Student: What does the starting antibody Fv look like on its target, a Paenibacillaceae thioredoxin?

Target: MLQEWKKEENDFVALYFYTPLCGTCKVGERMLEVVQVALPEVKIYKVNINLHVEWAHEWKIESVPCLVVVKGGKVVEKRYAMQSVGHLYELLKEKLG

Starting design: VH: DVQLQESGPSLVKPSQTLSLTCSVTGDSIDSDYWSWIRKFPGNRLEYMGYVEDDGEAAYNPSLKSRISITRDTSKNQYYLDLNSVTTEDTATYYCANGAFDYWGQGTLVTVSA VL: DIVLTQSPATLSVTPGNSVSLSCRASQSVISFLHWYQQKSHESPRLLIKYASSRESGIPSRFRGRGRGTRFRLSINSVETEDFGMYFCQQVLQAPLTFGGGTKLEIK

Predicted complex (target, then binder):
């Protein structure tokens, strides 16, 4: 189960922006749960936009689902297409360095 | 093909509990969000709340804890309970899935003495 | 709560002409706005998600646009089956809210 982000500081974090009432968001969440098991060194959190509207504005989220990867305090990836477990794994592994 | 259908009483007396059932076919309620929406006389729509595939629910604060949305996965049904109704709760009640692309037909509930 | 104000309340049009319906939000909803059609004695029908993404099966004459606080639904060459109520809904901030609707009627 992905944890809700508590806005804790991390040098490398993946943030999965979602809303309730979004079926494709649940599919992407399941994919990232698998990735989290395969890459335990990467912190993957979810963010409920309906409860954190200010973060949707701050991170310029246009629709959900949306995955944002932050490294060293900077956004290094933002994507709206989750595609597959394999694609997400390779993405996060590549960005981790 | 997903279909939703509301069922329940069409007339409820003030102070009673309004109880409705949404029967879902063509998909499992284990995999989505399931909502209740109502439309008042005069065409005003109000989002009431949802129950999630894990049984967690969230509600519109305007309903002041009068509302409960629950499910029974063995029957593929989810439910609305609205306590302490008044005539202001007279509306057409709709069930819908999380993406709002499937809606029931709606059921008119009149609250009257 | 985010208030959605739809205008005009009623729009009369001759079939074949084009129309544009307005939805204004009391604060920015980014692009988290949906459009619905509701005909008499029917349930709402989702037309547009996230301001501009047309639902599967919705004719291309329906087009949504807008961002922030101002949104429009355009219907090119209105057909007789298009008459009815149109609602916008914001899906950014709980509680989710709907506009008051625009009635599209035959002129």
């Amino acid at each position: 189960m992905l944890q809700e982000w508590k806005k804790e500081e991390n040098d490398f974090v993946a943030l999965y922006f979602y809303t309730p009432l979004c079926g494709t968001c649940k599919v992407g969440e399941r994919m990232l749960e698998v990735v989290q098991v395969a890459l335990p060194e990467v912190k993957i959190y979810k963010v409920n936009i309906n409860l954190h509207v200010e973060w949707a504005h701050e991170w310029k989220i246009e629709s959900v689902p949306c995955l944002v990867v932050v490294k060293g305090g900077k956004v290094v990836e933002k994507r709206y297409a989750m595609q597959s477990v394999g694609h997400l794994y390779e993405l996060l592994k590549e960005k981790l360095g | 093909d997903v279909q939703l259908q509301e069922s329940g009483p069409s007339l409820v007396k003030p102070s009673q509990t309004l109880s409705l059932t949404c029967s879902v076919t063509g998909d499992s309620i284990d995999s989505d969000y399931w909502s209740w929406i109502r439309k008042f006389p005069g065409n005003r729509l109000e989002y009431m709340g949802y129950v999630e595939d894990d049984g967690e629910a969230a509600y519109n604060p305007s309903l002041k804890s009068r509302i409960s949305i629950t499910r029974d996965t063995s029957k593929n049904q989810y439910y609305l309970d609205l306590n302490s109704v008044t005539t202001e709760d007279t509306a057409t009640y709709y069930c819908a899935n999380g993406a709002f692309d499937y809606w029931g037909q709606g059921t008119l509930v009149t609250v009257s003495a | 709560d985010i208030v959605l104000t739809q205008s005009p309340a009623t729009l009369s049009v001759t079939p074949g002409n084009s129309v544009s319906l307005s939805c204004r939000a009391s604060q920015s909803v980014i692009s988290f706005l949906h459009w619905y059609q509701q005909k008499s004695h029917e349930s709402p029908r989702l037309l547009i998600k996230y301001a501009s993404s047309r639902e599967s099966g919705i004719p291309s004459r329906f087009r949504g646009r807008g961002r922030g606080t101002r949104f429009r639904l355009s219907i090119n060459s209105v057909e007789t089956e298009d008459f009815g109520m149109y609602f916008c809904q914001q899906v950014l901030q709980a509680p989710l809210t709907f506009g008051g609707g625009t009635k599209l009627e035959i002129k």

Tutor: The heavy chain (HC) covers the target's Pro20–Leu21 loop and Lys26. The light chain (LC) meets the helical stretch from Ile49 to His57 and the Ile61–Val64 loop. Numbering is sequential along each chain, and residues not marked HC or LC are the target's. All structures and binding changes here are predicted by computer, with no laboratory measurement.

Student: HC Asp53 forms a salt bridge with Lys26, and LC Tyr50 rests on Ser63 and Val64. What if asparagine and valine, respectively, take their places?

Tutor: The predicted effect is strongly negative, with no reliable binding arrangement. Losing a charge pair and an aromatic surface could both matter.

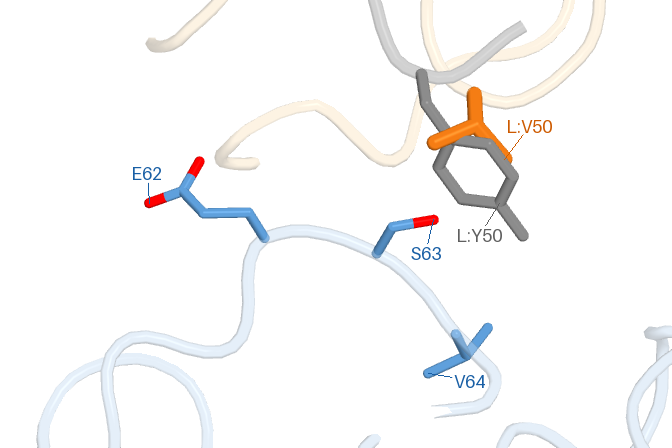
Valine in place of LC Tyr50 near Glu62, Ser63 and Val64, with the old side chain gray, the new orange and target residues blue. The close-ups each come from a single predicted structure, whose polar contacts are dashed; the text follows the consensus of the predictions, so the two can differ.

Student: What about leucine in place of both HC Asp32, grazing Gly23, and HC Phe100, against Leu21, plus threonine in place of LC Phe32, which touches Ile49 and Ile61 through Val64?

Tutor: This variant badly underperforms in silico, and its placement is uncertain. Threonine probably cannot cover the ring's broad footprint.

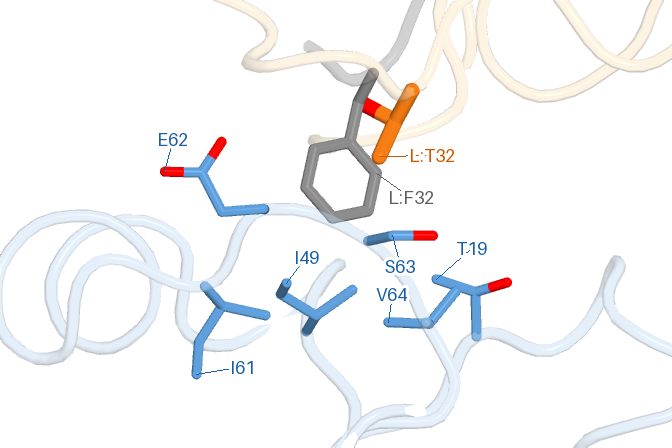
Threonine in place of LC Phe32, with Ile49 and Ile61 through Val64.

Student: Suppose phenylalanine replaces both LC Ile30, on Ala56, His57 and Glu62, and LC Tyr50, while proline replaces LC Leu96, which skims Leu21 and Asn50.

Tutor: The predicted effect is large and negative. LC Phe30 keeps the same partners, LC Phe50 trades Ser63 for Cys22, and LC Pro96 meets Leu21. HC Tyr33 and HC Tyr47 lose Leu21, suggesting a disturbed fit around that loop.

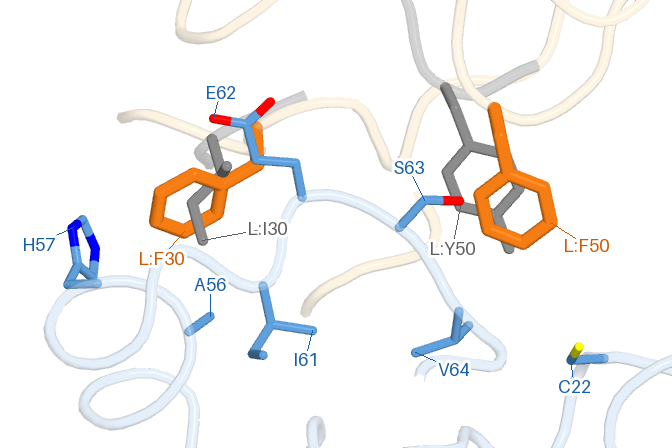
Phenylalanine in place of LC Ile30 and LC Tyr50, with Ala56, His57, Ser63 and Val64.

Student: HC Gly98 brushes Leu21 and Cys22, and LC Ala94 makes a backbone hydrogen bond with Asn50. How do isoleucine and leucine fare there, respectively, with tyrosine in place of LC Leu96?

Tutor: They underperform in silico. HC Ile98 reaches Pro20 and Leu21, and LC Tyr96 hydrogen-bonds to Asn50, but LC Leu94 has no stable contact. HC Tyr33, HC Tyr47 and HC Tyr50 lose Leu21, perhaps crowded out by the added bulk.

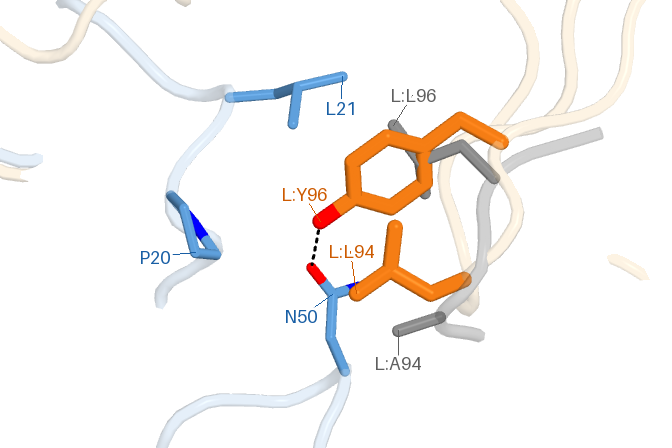
Tyrosine in place of LC Leu96 and leucine in place of LC Ala94, with Pro20, Leu21 and Asn50.

Student: Consider serine in place of HC Asp32, tryptophan in place of HC Tyr50, which covers Pro20 and Leu21, and methionine in place of LC Leu92, which touches Val53 and bonds to Asn50 through its backbone.

Tutor: The predicted effect is sharply negative. No dependable complex emerges, so contacts cannot say why.

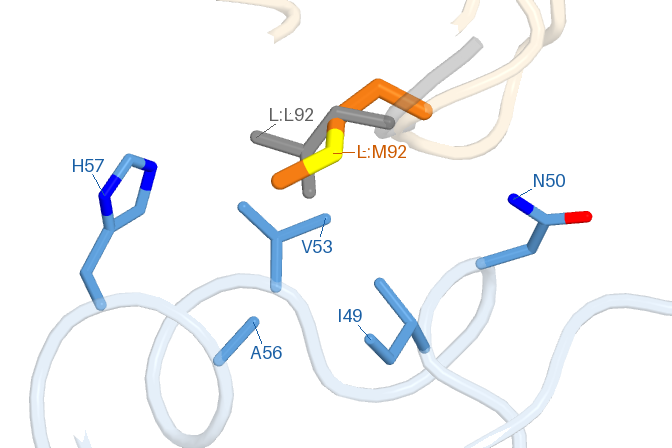
Methionine in place of LC Leu92, near Asn50 and Val53.

Student: And threonine in place of both HC Tyr33, lying on Pro20, Leu21 and Lys26, and LC Val91, whose backbone bonds to Asn50?

Tutor: The predicted effect is positive, and this becomes the parent sequence. HC Thr33 still touches Pro20 and Leu21 and adds hydrogen bonds to the Pro20 backbone and Lys26. HC Glu52 reaches Pro20, and LC Thr91 keeps its backbone bond. A small hydroxyl side chain seems to suit the loop, though the substitutions share the credit.

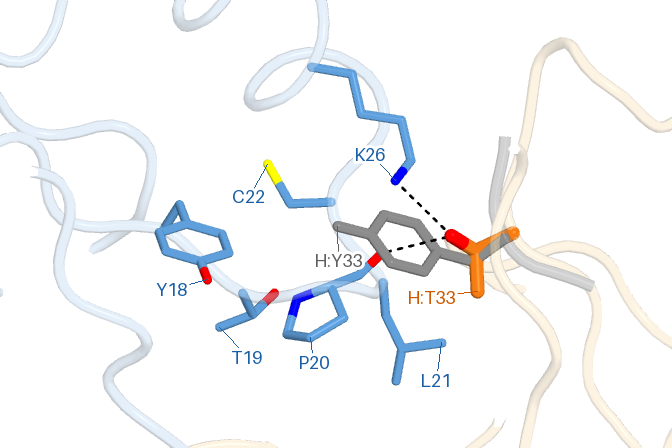
Threonine in place of HC Tyr33, near Pro20, Leu21 and Lys26.

Student: What about methionine in place of HC Phe100, on Leu21, with leucine in place of both LC Ile30 and LC Ala94, which now only grazes Asn50?

Tutor: This outperforms its parent in silico and is carried forward. LC Leu94 settles against Asn50, LC Leu30 keeps Ala56 and His57, and LC Ser31 packs against Glu62. HC Met100 has no lasting contact. Better coverage of Asn50 may help, although LC Leu94 also appeared in a losing combination.

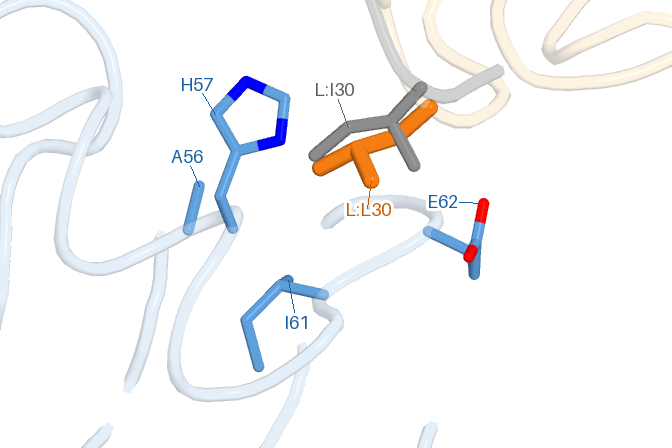
Leucine in place of LC Ile30, near Ala56, His57 and Glu62.

Student: Suppose we take glutamine in place of HC Thr33, bonded to Pro20, arginine in place of LC Tyr50, on Ser63, and isoleucine in place of LC Leu94, on Asn50.

Tutor: It underperforms by a wide margin in silico. LC Ile94 keeps Asn50, but HC Gln33 loses the hydrogen bond and LC Arg50 hardly reaches Ser63. The backbone bond between HC Ala99 and Leu21 also goes, so both loops appear less well held.

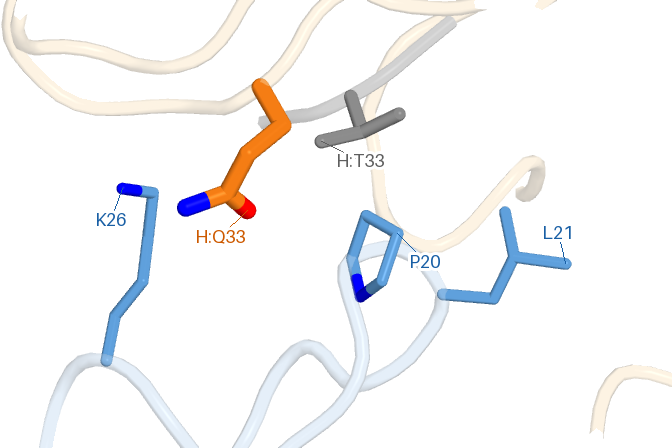
Glutamine in place of HC Thr33, with Pro20, Leu21 and Lys26.

Student: What of methionine in place of HC Ala99, with its bond to Leu21, and valine in place of LC Leu92, on Val53?

Tutor: The predicted effect is negative. Both backbone bonds survive, and HC Met99 adds packing on Leu21 and Cys22. LC Val92, however, seems too short to reach Val53.

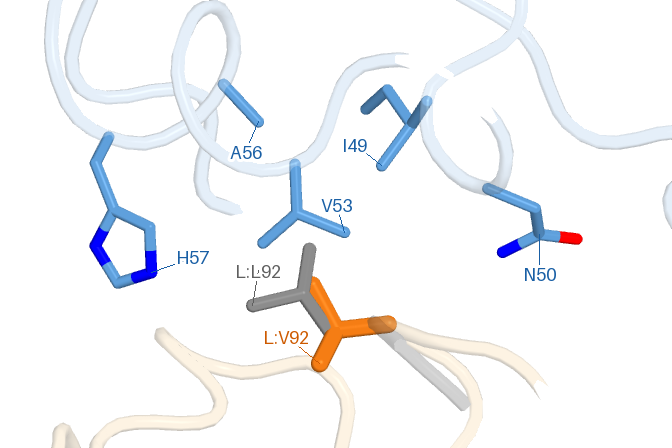
Valine in place of LC Leu92, near Asn50 and Val53.

Student: And glycine in place of HC Ser35, which skims Leu21, with phenylalanine in place of both HC Tyr50 and LC Leu30, on Ala56 and His57?

Tutor: That underperforms in silico. HC Gly35 loses touch, while HC Phe50 keeps Pro20 and Leu21. LC Phe30 extends to Glu62, where LC Ser31 is left with only a backbone-to-backbone bond. The ring may displace its neighbor.

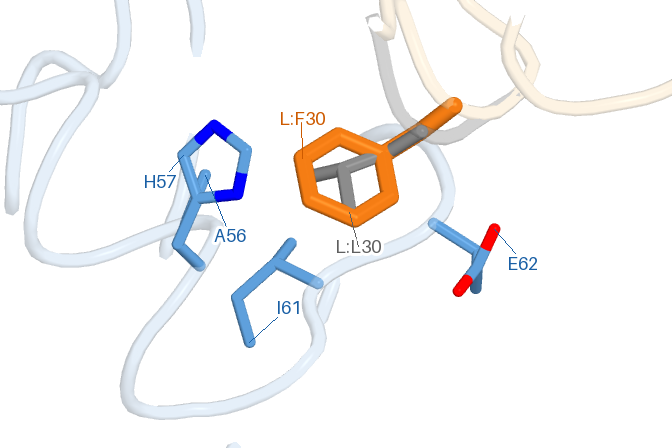
Phenylalanine in place of LC Leu30, with Ala56, His57 and Glu62.

Student: How about threonine in place of LC Ser28, just touching His57, and serine in place of LC Leu94?

Tutor: A large negative effect is predicted. LC Thr28 gains packing on His57, but LC Ser94 scarcely meets Asn50. Losing leucine's nonpolar surface is a plausible cause.

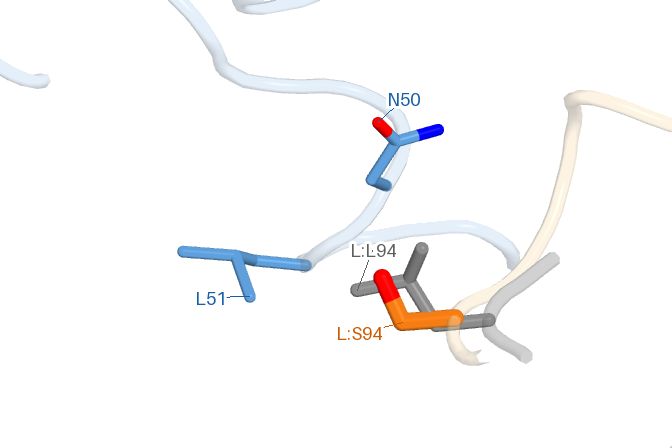
Serine in place of LC Leu94, beside Asn50 and Leu51.

Student: Take tryptophan in place of HC Tyr50, glutamine in place of LC Leu92, and phenylalanine in place of LC Gln93, which also touches Val53.

Tutor: The predicted effect is negative. The old contacts persist, and LC Gln92 adds His57 and a hydrogen bond to the Ile49 backbone. The contacts do not explain the decline.

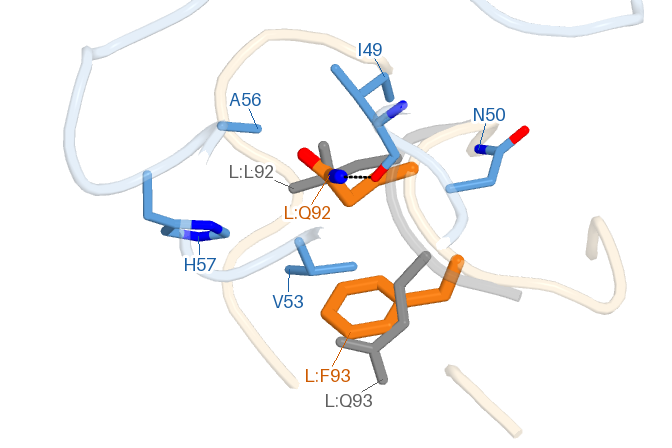
Glutamine in place of LC Leu92 and phenylalanine in place of LC Gln93, with Ile49, Asn50, Val53 and His57.

Student: What about isoleucine in place of LC Leu30, phenylalanine in place of LC Tyr50, and proline in place of LC Ser31, which hydrogen-bonds to Glu62?

Tutor: This heavily underperforms in silico. LC Ile30 trades Ala56 for Glu62, and LC Phe50 trades Ser63 for Val64. Proline has neither a hydroxyl nor a backbone NH, and the lost bonds to Glu62 are probably costly.

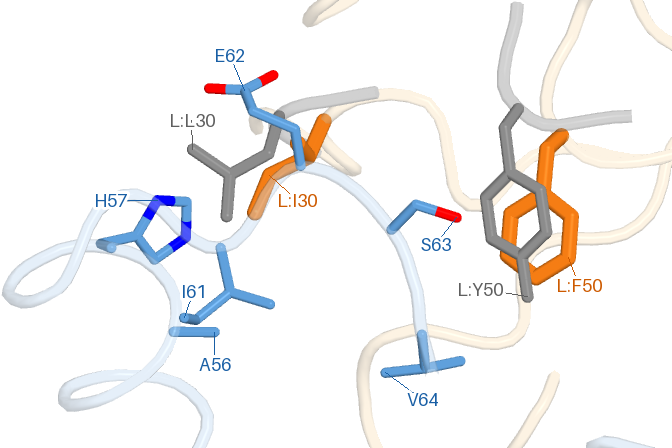
Isoleucine in place of LC Leu30 and phenylalanine in place of LC Tyr50, with Ala56, His57 and Glu62 through Val64.

Student: And arginine in place of HC Tyr50, with proline in place of both LC Leu30, on Ala56 and His57, and LC Leu94, on Asn50?

Tutor: The predicted effect is strongly negative. HC Arg50 and LC Pro94 keep their partners, but LC Pro30 loses Ala56, and LC Ser31 loses its backbone bond to Glu62. The prolines may constrain these loops unfavorably.

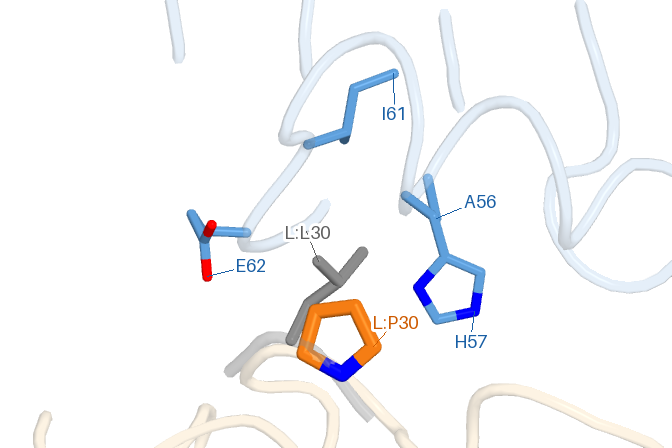
Proline in place of LC Leu30, near Ala56, His57 and Glu62.

Student: Consider threonine in place of HC Ala57, which has no regular contact, isoleucine in place of LC Leu30, and proline in place of LC Leu96, now against Leu21.

Tutor: It outperforms in silico and becomes the parent sequence. HC Thr57 stays clear, and LC Ile30 adds Glu62. As LC Pro96 recedes from Leu21, LC Thr91 meets it, and HC Glu52 regains a salt bridge with Lys26. These may outweigh a lost backbone bond from LC Ser31. Both LC substitutions appeared in losing variants, so context seems to matter.

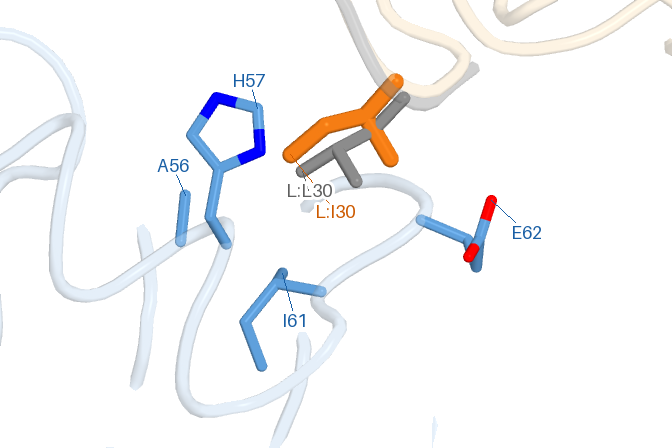
Isoleucine in place of LC Leu30, with Ala56, His57 and Glu62.

Student: What about leucine in place of HC Thr33, bonded to Pro20, and threonine in place of LC Leu92, on Val53?

Tutor: It underperforms severely in silico, with no trustworthy placement. Leucine has no hydroxyl to offer Pro20, and threonine may fall short of Val53.

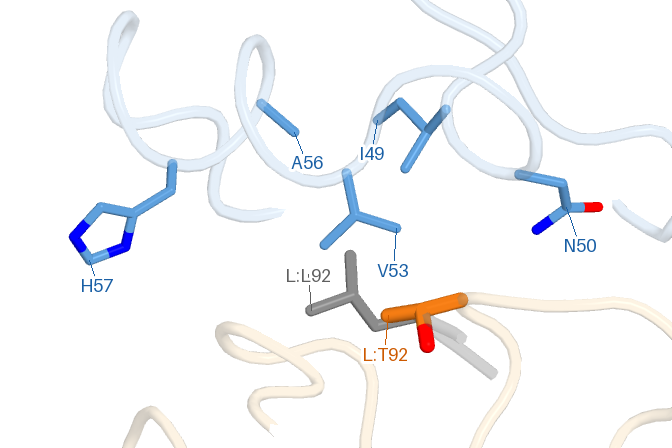
Threonine in place of LC Leu92, near Asn50 and Val53.

Student: And aspartate in place of LC Ser31, bonded to Glu62, with arginine in place of LC Leu94, on Asn50?

Tutor: The predicted effect is large and negative. LC Arg94 still touches Asn50, but LC Asp31 swaps a hydrogen bond for likely repulsion from Glu62. HC Glu52 also loses Lys26.

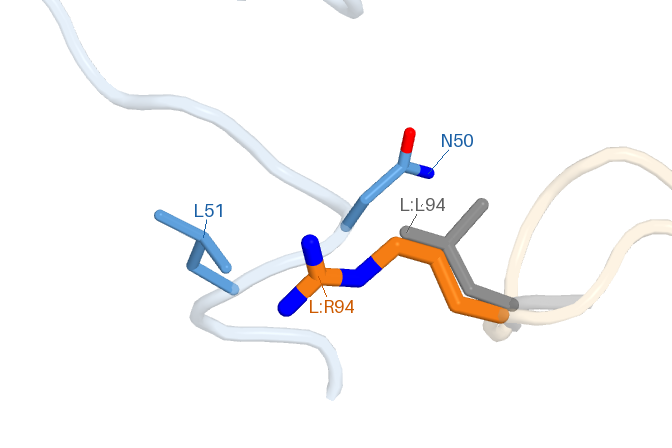
Arginine in place of LC Leu94, beside Asn50 and Leu51.

Student: Which design comes out best?

Tutor: The one carrying HC Thr33, HC Thr57, HC Met100, LC Thr91, LC Leu94 and LC Pro96, with LC Ile30 restored. It far outperforms the start in silico, and its interface is confidently predicted.

Final design: VH: DVQLQESGPSLVKPSQTLSLTCSVTGDSIDSDTWSWIRKFPGNRLEYMGYVEDDGETAYNPSLKSRISITRDTSKNQYYLDLNSVTTEDTATYYCANGAMDYWGQGTLVTVSA VL: DIVLTQSPATLSVTPGNSVSLSCRASQSVISFLHWYQQKSHESPRLLIKYASSRESGIPSRFRGRGRGTRFRLSINSVETEDFGMYFCQQTLQLPPTFGGGTKLEIK

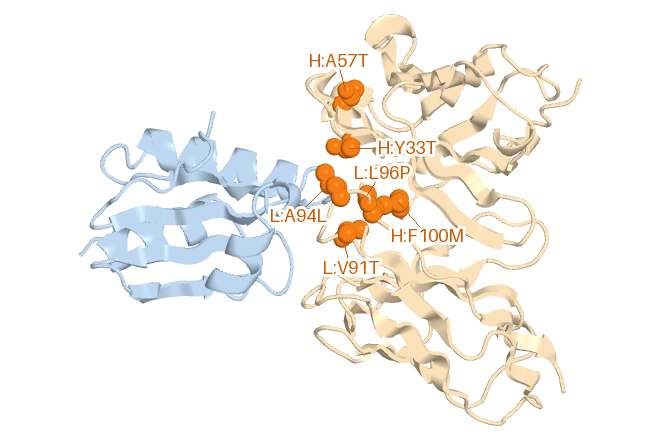
The final complex, target pale blue and binder pale orange, with side chains differing from the start as orange spheres.

Student: So what does this target want?

Tutor: Around Pro20 and Leu21, the predictions favor a small hydrogen-bond donor at HC Thr33, the ring of HC Tyr50 and the backbone of HC Ala99. Lys26 pairs with acidic HC Glu52 and HC Asp53. Asn50 takes backbone bonds from LC Thr91 and LC Leu92, while nonpolar LC Leu92 and LC Leu94 cover Val53 and Asn50. Ala56 and His57 suit isoleucine or leucine at LC 30. The Ile61–Val64 loop favors aromatic LC Phe32 and LC Tyr50, with LC Ser31 and positively charged LC Arg67 engaging Glu62.

The predictions argue against negative charge beside Glu62, proline at LC 30, 31 or 94, shortening LC Leu92, replacing either chain's Tyr50, and crowding Leu21. Since the substitutions came in groups, each preference remains an inference.